The target is the bacterial Phage-Barnase-EndoU-ColicinE5/D-RelE like nuclease 2 domain-containing protein.

Target sequence: MILGIAHSINAVPIRLTDERWEHILDSHPELASYRETILDAIENPDYILASRRGALSAVVVLGRKAFLHVFYVEKSPRDGFILSAYLEEKMDKTKIVWRKENQEE

Starting nanobody, numbered sequentially along the chain: EVQLLESGGGEVQPGGSLRLSCAASGFDIEDRIVHWYRQAPGKQREWVSTIIGESIKTYAESVKGRFTISRDNAKNTLYLQMSSLRAEDTAVYYCARREGGESPNYVWGQGTLVTVKP

Predicted starting complex, target first:
Amino acid sequence: MILGIAHSINAVPIRLTDERWEHILDSHPELASYRETILDAIENPDYILASRRGALSAVVVLGRKAFLHVFYVEKSPRDGFILSAYLEEKMDKTKIVWRKENQEE
Amino acid sequence: EVQLLESGGGEVQPGGSLRLSCAASGFDIEDRIVHWYRQAPGKQREWVSTIIGESIKTYAESVKGRFTISRDNAKNTLYLQMSSLRAEDTAVYYCARREGGESPNYVWGQGTLVTVKP
């Protein structure tokens, strides 16, 4: 079952399935209230990082030492899906392949 | 060496309150994502609550509204304030931190027992 669809910055529809959501919660139960935030991260990331096997990570800064990573794949221009999501205290800036345009602070 | 030490468990009546503490050493608690888990007799260890960054706090549905996670950075200590306790809250409570960001491995404390008498 598809629980939601978000469009990536490449306009690719990225599916969140119930199986992938259950996988996320099994590994990262602290994300139980974050389903909408995860979908929003695909559409409005602060950064996109390269990941293994051609997958991508949409990253949103939630606060100091609070980074939401959403791991996803674009299978084709018309199809993609979320693999996993997690929170980390940092991100690997050497993997950035896209960043939101912003003003210097 | 990273260590976590829980305390504050004990016996309590239904409807009662307890505050659990988790003293951290070997790292600054403000710099890490830190969790409470619990394990009831005969059950798998289950997630209870997490504190992230300065103010982000998340809770398992079964404890939302009754439990509050917090920390004191000066004392390097994580807390779990438990109220409106029920028999099903009886468990050994553990604080935990992942070894690294997405690592499946955790650093655990030894646990502290909470018993809610029927």
């Amino acid at each position: 079952m598809i629980l939601g669809i978000a469009h990536s910055i490449n306009a690719v529809p990225i599916r969140l399935t119930d199986e992938r959501w259950e996988h996320i919660l099994d590994s990262h139960p602290e994300l139980a209230s974050y389903r909408e935030t995860i979908l929003d991260a695909i559409e409005n990331p602060d950064y996109i990082l390269a990941s293994r096997r051609g997958a991508l990570s949409a990253v949103v800064v939630l606060g100091r030492k609070a980074f939401l990573h959403v791991f996803y794949v674009e299978k084709s221009p018309r199809d993609g899906f979320i693999l996993s999501a997690y929170l980390e205290e940092k991100m690997d800036k050497t993997k950035i392949v896209w960043r939101k345009e912003n003003q210097e602070e | 060496e990273v260590q976590l030490l829980e305390s504050g468990g004990g016996e309590v009546q239904p409807g009662g309150s307890l505050r659990l503490s988790c003293a951290a050493s070997g790292f600054d608690i403000e710099d890490r994502i830190v969790h409470w888990y619990r394990q009831a007799p005969g059950k798998q260890r289950e997630w209870v609550s997490t504190i992230i960054g300065e103010s982000i706090k998340t809770y398992a549905e079964s404890v939302k509204g009754r439990f509050t996670i917090s920390r004191d950075n000066a004392k390097n200590t994580l807390y779990l304030q438990m109220s409106s306790l029920r028999a099903e809250d009886t468990a050994v409570y553990y604080c935990a931190r992942r070894e690294g960001g997405e690592s499946p491995n955790y650093v655990w404390g030894q646990g502290t027992l909470v018993t809610v008498k029927p």

All structures and outcomes here are computed predictions, not laboratory measurements.

## Variant 1

R32I+H35Y+G53Q+R98Q ranked far worse than the starting design. Originally, binder R32 formed a salt bridge with target E89, H35 lay against target E30, and R98 hydrogen-bonded to target H28 and the S27 backbone. The variant could not be placed reliably. Removing positive charge beside an acidic surface was a plausible cause, though no single replacement could be blamed.

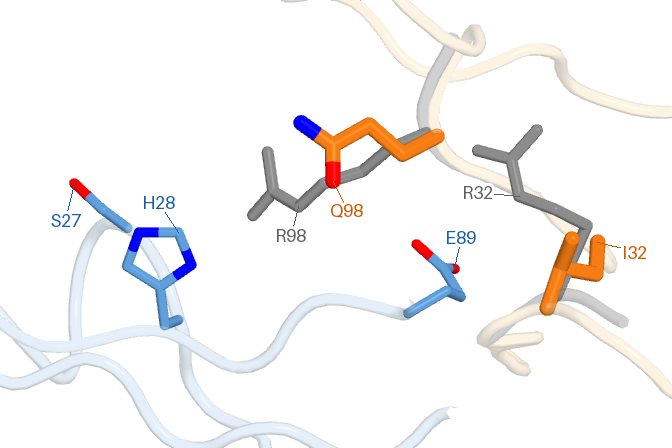
R98Q and R32I near target S27, H28 and E89, with old side chains gray, new ones orange and target residues blue. Each close-up shows one of several predicted models, with close polar atoms joined by dashes; the text goes by what most predictions agree on, which may be fewer bonds.

## Variant 2

The predicted effect of T50K+I52L+G101R was strongly negative. In CDR2, T50 had rested against target E30 and I52 against target A66 and L87, while G101 in CDR3 grazed target E88. No dependable binding mode emerged; the long lysine or arginine may not have fitted where a small residue had been.

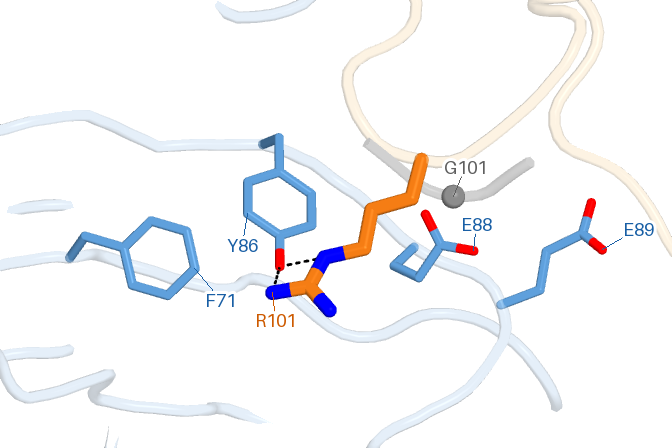
G101R beside target F71, Y86, E88 and E89.

## Variant 3

R32K+I33F+E102G was inferior by the score. F33 in CDR1 kept the packing along target L87, E88 and E89 and the backbone hydrogen bond to E89. However, K32 lost the salt bridge to that glutamate, and G102 hardly reached target Y86. CDR2 contacts also changed: E54 paired with target R64, while T50 left target E30 and I52 left target A66.

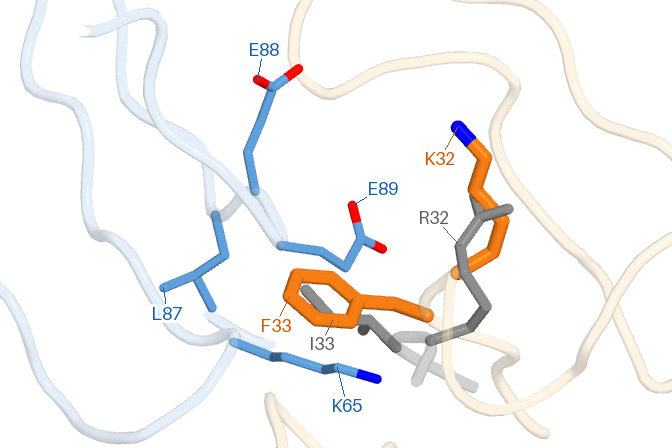
I33F and R32K with target K65, L87, E88 and E89.

## Variant 4

E30L+D31N+I52L+R98K ranked about level with the start, which remained the working design. Binder L30 made no lasting contact, N31 exchanged a salt bridge to target K65 for a hydrogen bond, and L52 packed as isoleucine had. K98 lost the bond to target S27, but still hydrogen-bonded to target H28 and gained a salt bridge with target E30. These trades apparently balanced.

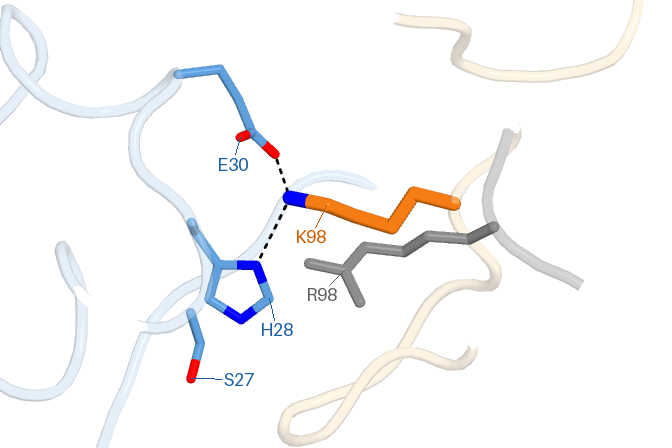
R98K beside target S27, H28 and E30.

## Variant 5

H35N+R98L+G101Y+E102V was predicted to be very harmful. Binder H35, R98 and E102 had engaged target E30, H28 and Y86, respectively. Leucine cannot supply arginine's side-chain hydrogen bonds, which may have contributed, but the new complex was too uncertain to interpret.

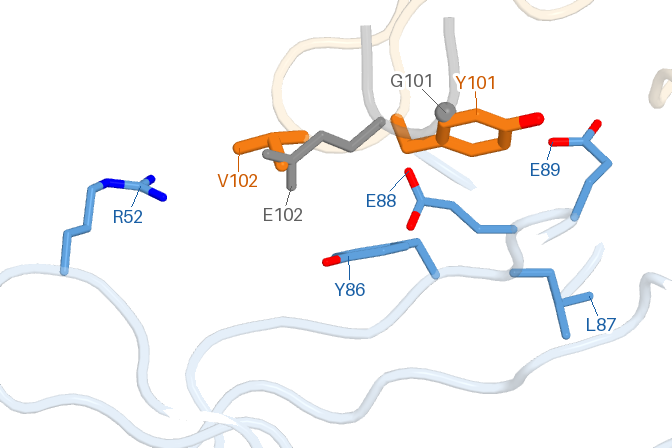
G101Y and E102V near target R52, Y86, L87, E88 and E89.

## Variant 6

I33D+T50Y+G101Y ranked worse. Both tyrosines found partners, Y50 packing against target E30 and L87, and Y101 against target Y86 and E88. D33 kept its backbone hydrogen bond but gave up isoleucine's packing and put a negative charge near target E30. Binder R32 also lost its salt bridge, and R98 its hydrogen bond to target H28. Repulsion and lost contacts probably outweighed the gains.

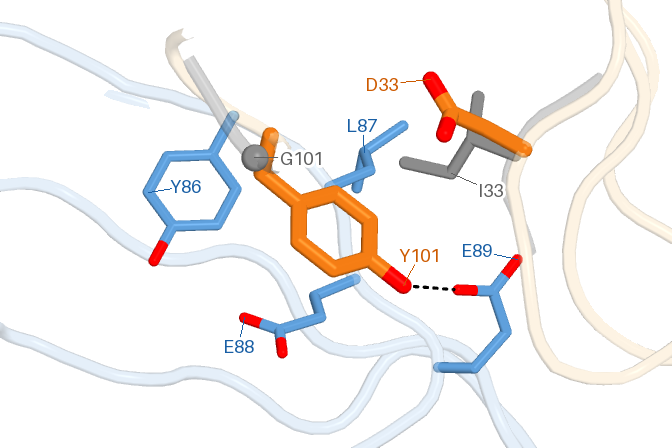
G101Y and I33D with target Y86, L87, E88 and E89.

## Variant 7

By the score, H35K+I52L+E102N was far inferior, and its position on the target was unresolved. L52 had been tolerated in variant 4, so suspicion fell on the other replacements. Binder H35 had lain against target E30, and a flexible lysine, despite its complementary charge, might substitute poorly for that ring.

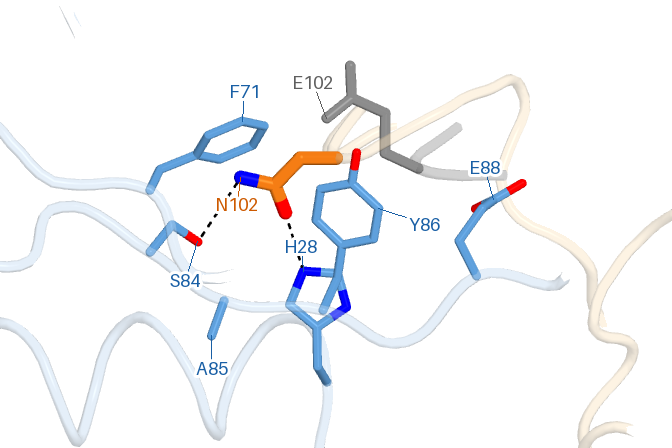
E102N among target H28, F71, Y86 and E88.

## Variant 8

E54D+G100S+P104D ranked better and became the working design. Binder E54 had only brushed target R64, whereas the shorter D54 formed a salt bridge with it, although framework R71 now lay near that same positive charge. S100 and D104 in CDR3 had no stable partners. A better-placed carboxylate was the likeliest explanation, but it was not tested alone.

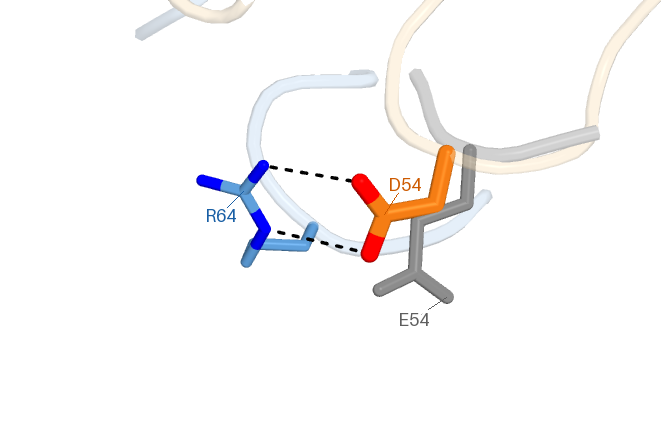
E54D beside target R64.

## Variant 9

I33T+I56T+E102D was predicted to be harmless but offered no gain, and was not kept. T33 retained the backbone hydrogen bond to target E89 and added a side-chain bond in place of packing. T56 loosened the contact with target L62, and D102 let go of target Y86. Extra packing by binder I52 and D54 may have compensated.

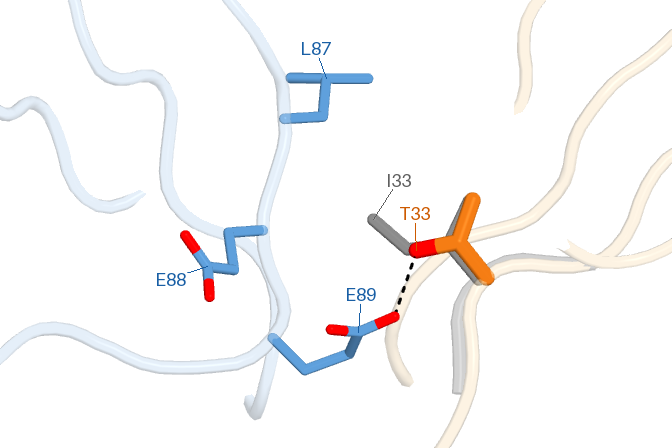
I33T alongside target L87, E88 and E89.

## Variant 10

D31E+T58Y+S100R+G101A had a large negative predicted effect. E31 kept aspartate's charge but lost its packing and salt bridge with target K65, which paired with binder E30 instead. Y58 added a hydrogen bond to target Y34, R100 and A101 made little or no contact, and binder E102 stopped packing against target Y86. These changes did not clearly explain so large a drop.

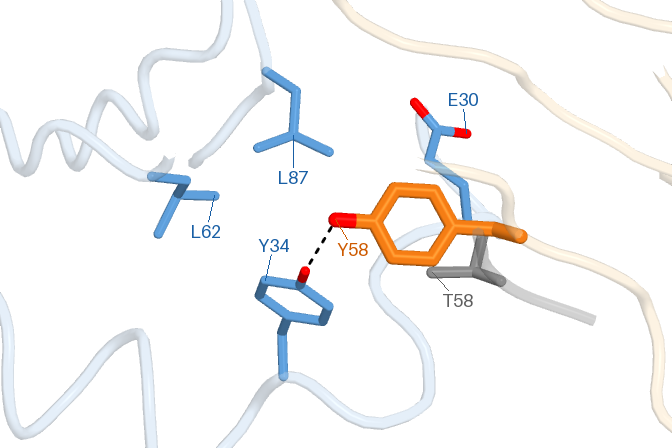
T58Y near target E30, Y34, L62 and L87.

## Variant 11

D31W+T58H+G101Y ranked worse than the working design. W31 still lay against target K65 but could not form a salt bridge. H58 gained a hydrogen bond to target Y34, and Y101 settled against target E88. As in variant 6, extra contacts from bulky rings did not add up to an improvement.

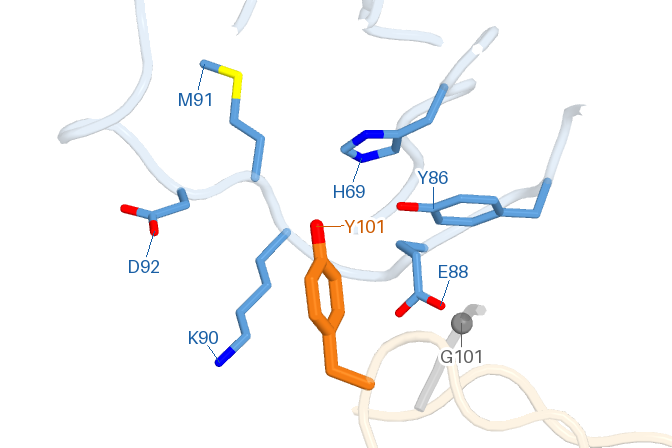
G101Y near target H69, Y86, E88 and M91.

## Variant 12

I52G+E99L+E102G+Y106F was superior by the score and was carried forward. G52 gave up the packing against target A66 and L87, G102 lost the hydrogen bond and packing with target Y86, and neither L99 nor F106 held a contact. Elsewhere, binder R97 gained a salt bridge with target E89, and D31 packed against target R64. The benefit may have been indirect, through the way the loops settled.

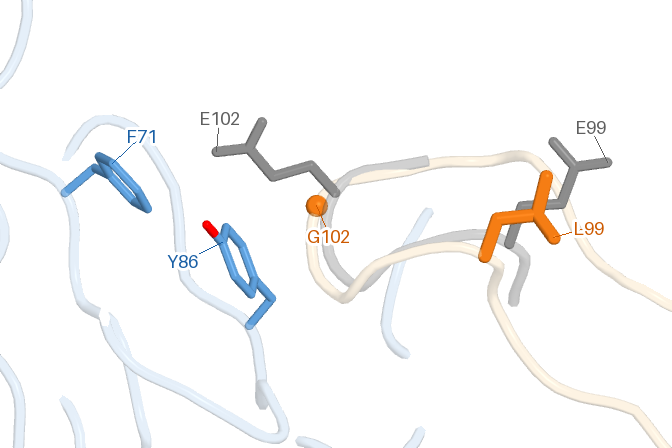
E102G and E99L with target F71 and Y86.

## Variant 13

R32S+G52L+K57T was predicted to be helpful and became the working design. L52 restored hydrophobic packing against target A66 and L87, S32 surrendered the salt bridge to target E89, and T57 stayed off the interface. Binder R98 gained a salt bridge with target E30, and the binder's own E30 a backbone hydrogen bond to target R64. Covering the nonpolar patch again plausibly helped, and R32 was dispensable in this setting.

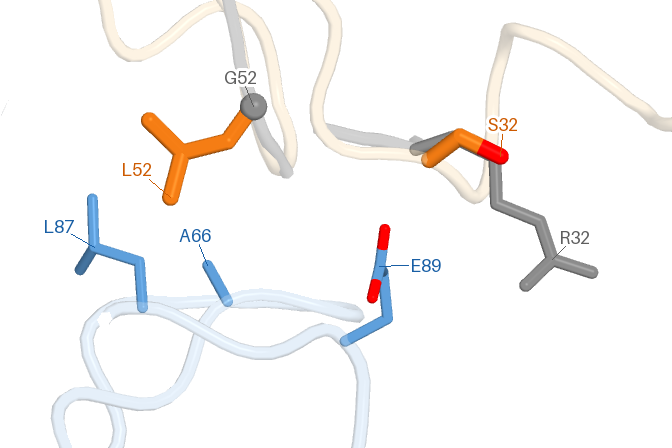
R32S and G52L near target A66, L87 and E89.

## Variant 14

D31T+L52Y+D54N ranked far worse. Binder D31 and D54 had both formed salt bridges with target R64, and both were now neutral, while a larger, more polar tyrosine replaced the leucine against target A66 and L87. Without a trustworthy model of the complex, lost charge and crowding could not be told apart.

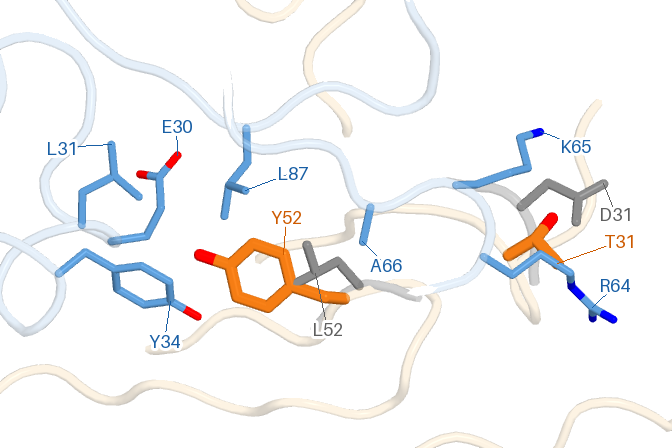
D31T and L52Y with target Y34, R64, K65, A66 and L87.

## Variant 15

For D31N+T50Y+S100R, the predicted effect was sharply negative, and no convincing arrangement was found. N31 removed a charge facing target R64, while Y50 and R100 added bulk near target E30 and E88, respectively. N31 had been tolerated in variant 4, which pointed toward the larger residues, although that was before D31 had paired with target R64.

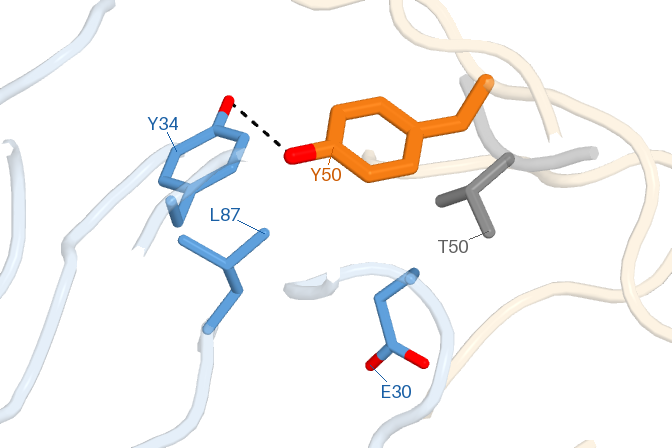
T50Y beside target E30, Y34 and L87.

## Variant 16

E30N+I56L+G102E left the ranking essentially unchanged and was not adopted. Binder N30 kept the backbone hydrogen bond to target R64 without the salt bridge, and L56 still covered target L62. E102 regained its hydrogen bond and packing with target Y86, while R98 lost its salt bridge to target E30. Gains and losses seemed to cancel.

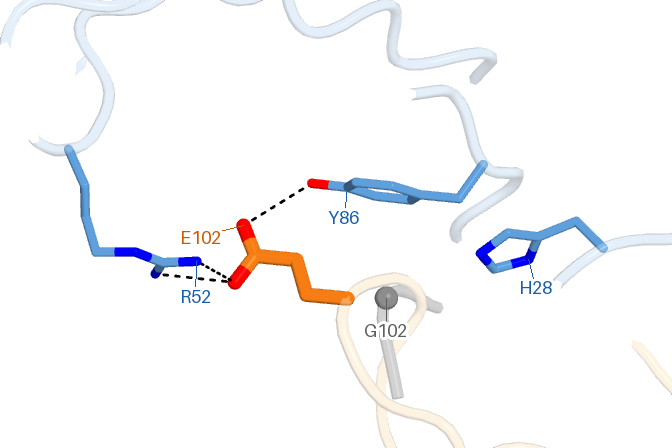
G102E near target H28, R52 and Y86.

## Variant 17

D31W+I33R+G53Y+D104V was greatly inferior by the score, with no reliable placement on the target. It removed binder D31's charge beside target R64, put arginine where I33 had fitted along target L87 to E89, and introduced a ring where G53 skirted target R64 to A66. D104 had only skimmed target S27, so crowding or lost charge in CDR1 and CDR2 seemed the likelier cause.

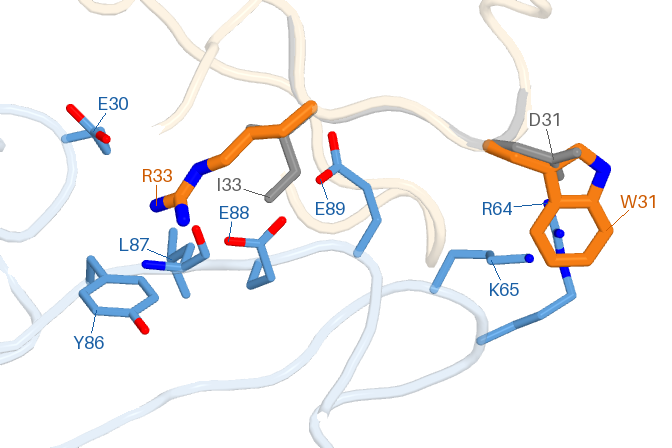
I33R and D31W near target R64, K65, L87, E88 and E89.

## Variant 18

D31I+D54S+I56L was predicted to be severely harmful. I31 still packed against target K65 and L56 against target L62, but the salt bridges from binder positions 31 and 54 to target R64 vanished, as did binder E30's backbone hydrogen bond to it. Since L56 had been tolerated in variant 16, dismantling the acidic cluster around target R64 was the most probable cause.

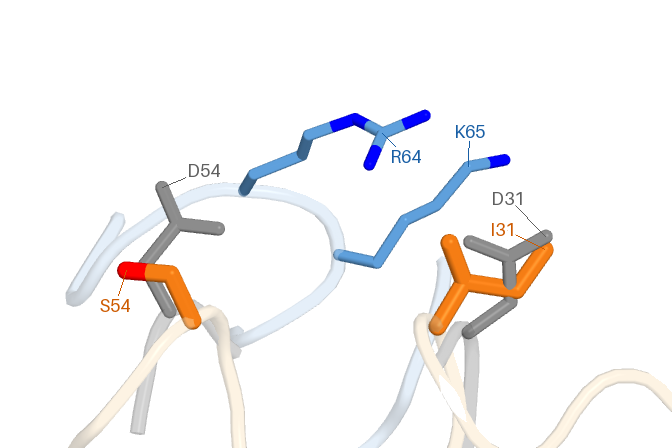
D31I and D54S beside target R64 and K65.

## The resulting design

The best design was variant 13, which ranked far better than the start and had a confidently predicted interface. Accumulating the replacements of variants 8, 12 and 13, it differed from the start by R32S+I52L+E54D+K57T+E99L+G100S+E102G+P104D+Y106F.

Final sequence: EVQLLESGGGEVQPGGSLRLSCAASGFDIEDSIVHWYRQAPGKQREWVSTILGDSITTYAESVKGRFTISRDNAKNTLYLQMSSLRAEDTAVYYCARRLSGGSDNFVWGQGTLVTVKP

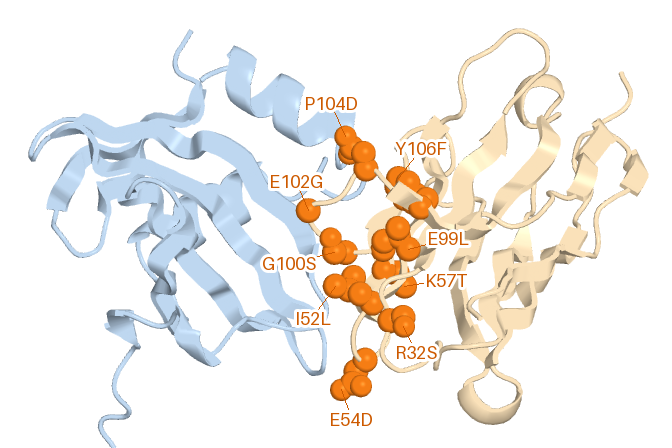
The final complex, with the target pale blue, the binder pale orange and side chains that differ from the start as orange spheres.

## What this target wants

The predictions favored acidic side chains around target R64 and K65, supplied by binder E30, D31 and D54. Aspartate appeared to suit positions 31 and 54 better than glutamate, and both variants that neutralized them together ranked far worse.

Beside that cluster, they favored medium-sized aliphatic residues: I33 along target L87 to E89, L52 against target A66 and L87, and isoleucine or leucine at 56 against target L62. There was some latitude, since threonine was tolerated at 33 and 56, and glycine at 52 appeared in an improved variant.

Target S27 to E30 was held by binder H35, W47, T50 and R98, with lysine tolerated at 98. Every variant that replaced H35, enlarged T50 or removed the charge at 98 ranked worse, as did those with a charge at 33, arginine at 100 or anything larger than glycine at 101. These replacements always came with others, so individual blame remained an inference, but the predictions favored avoiding them.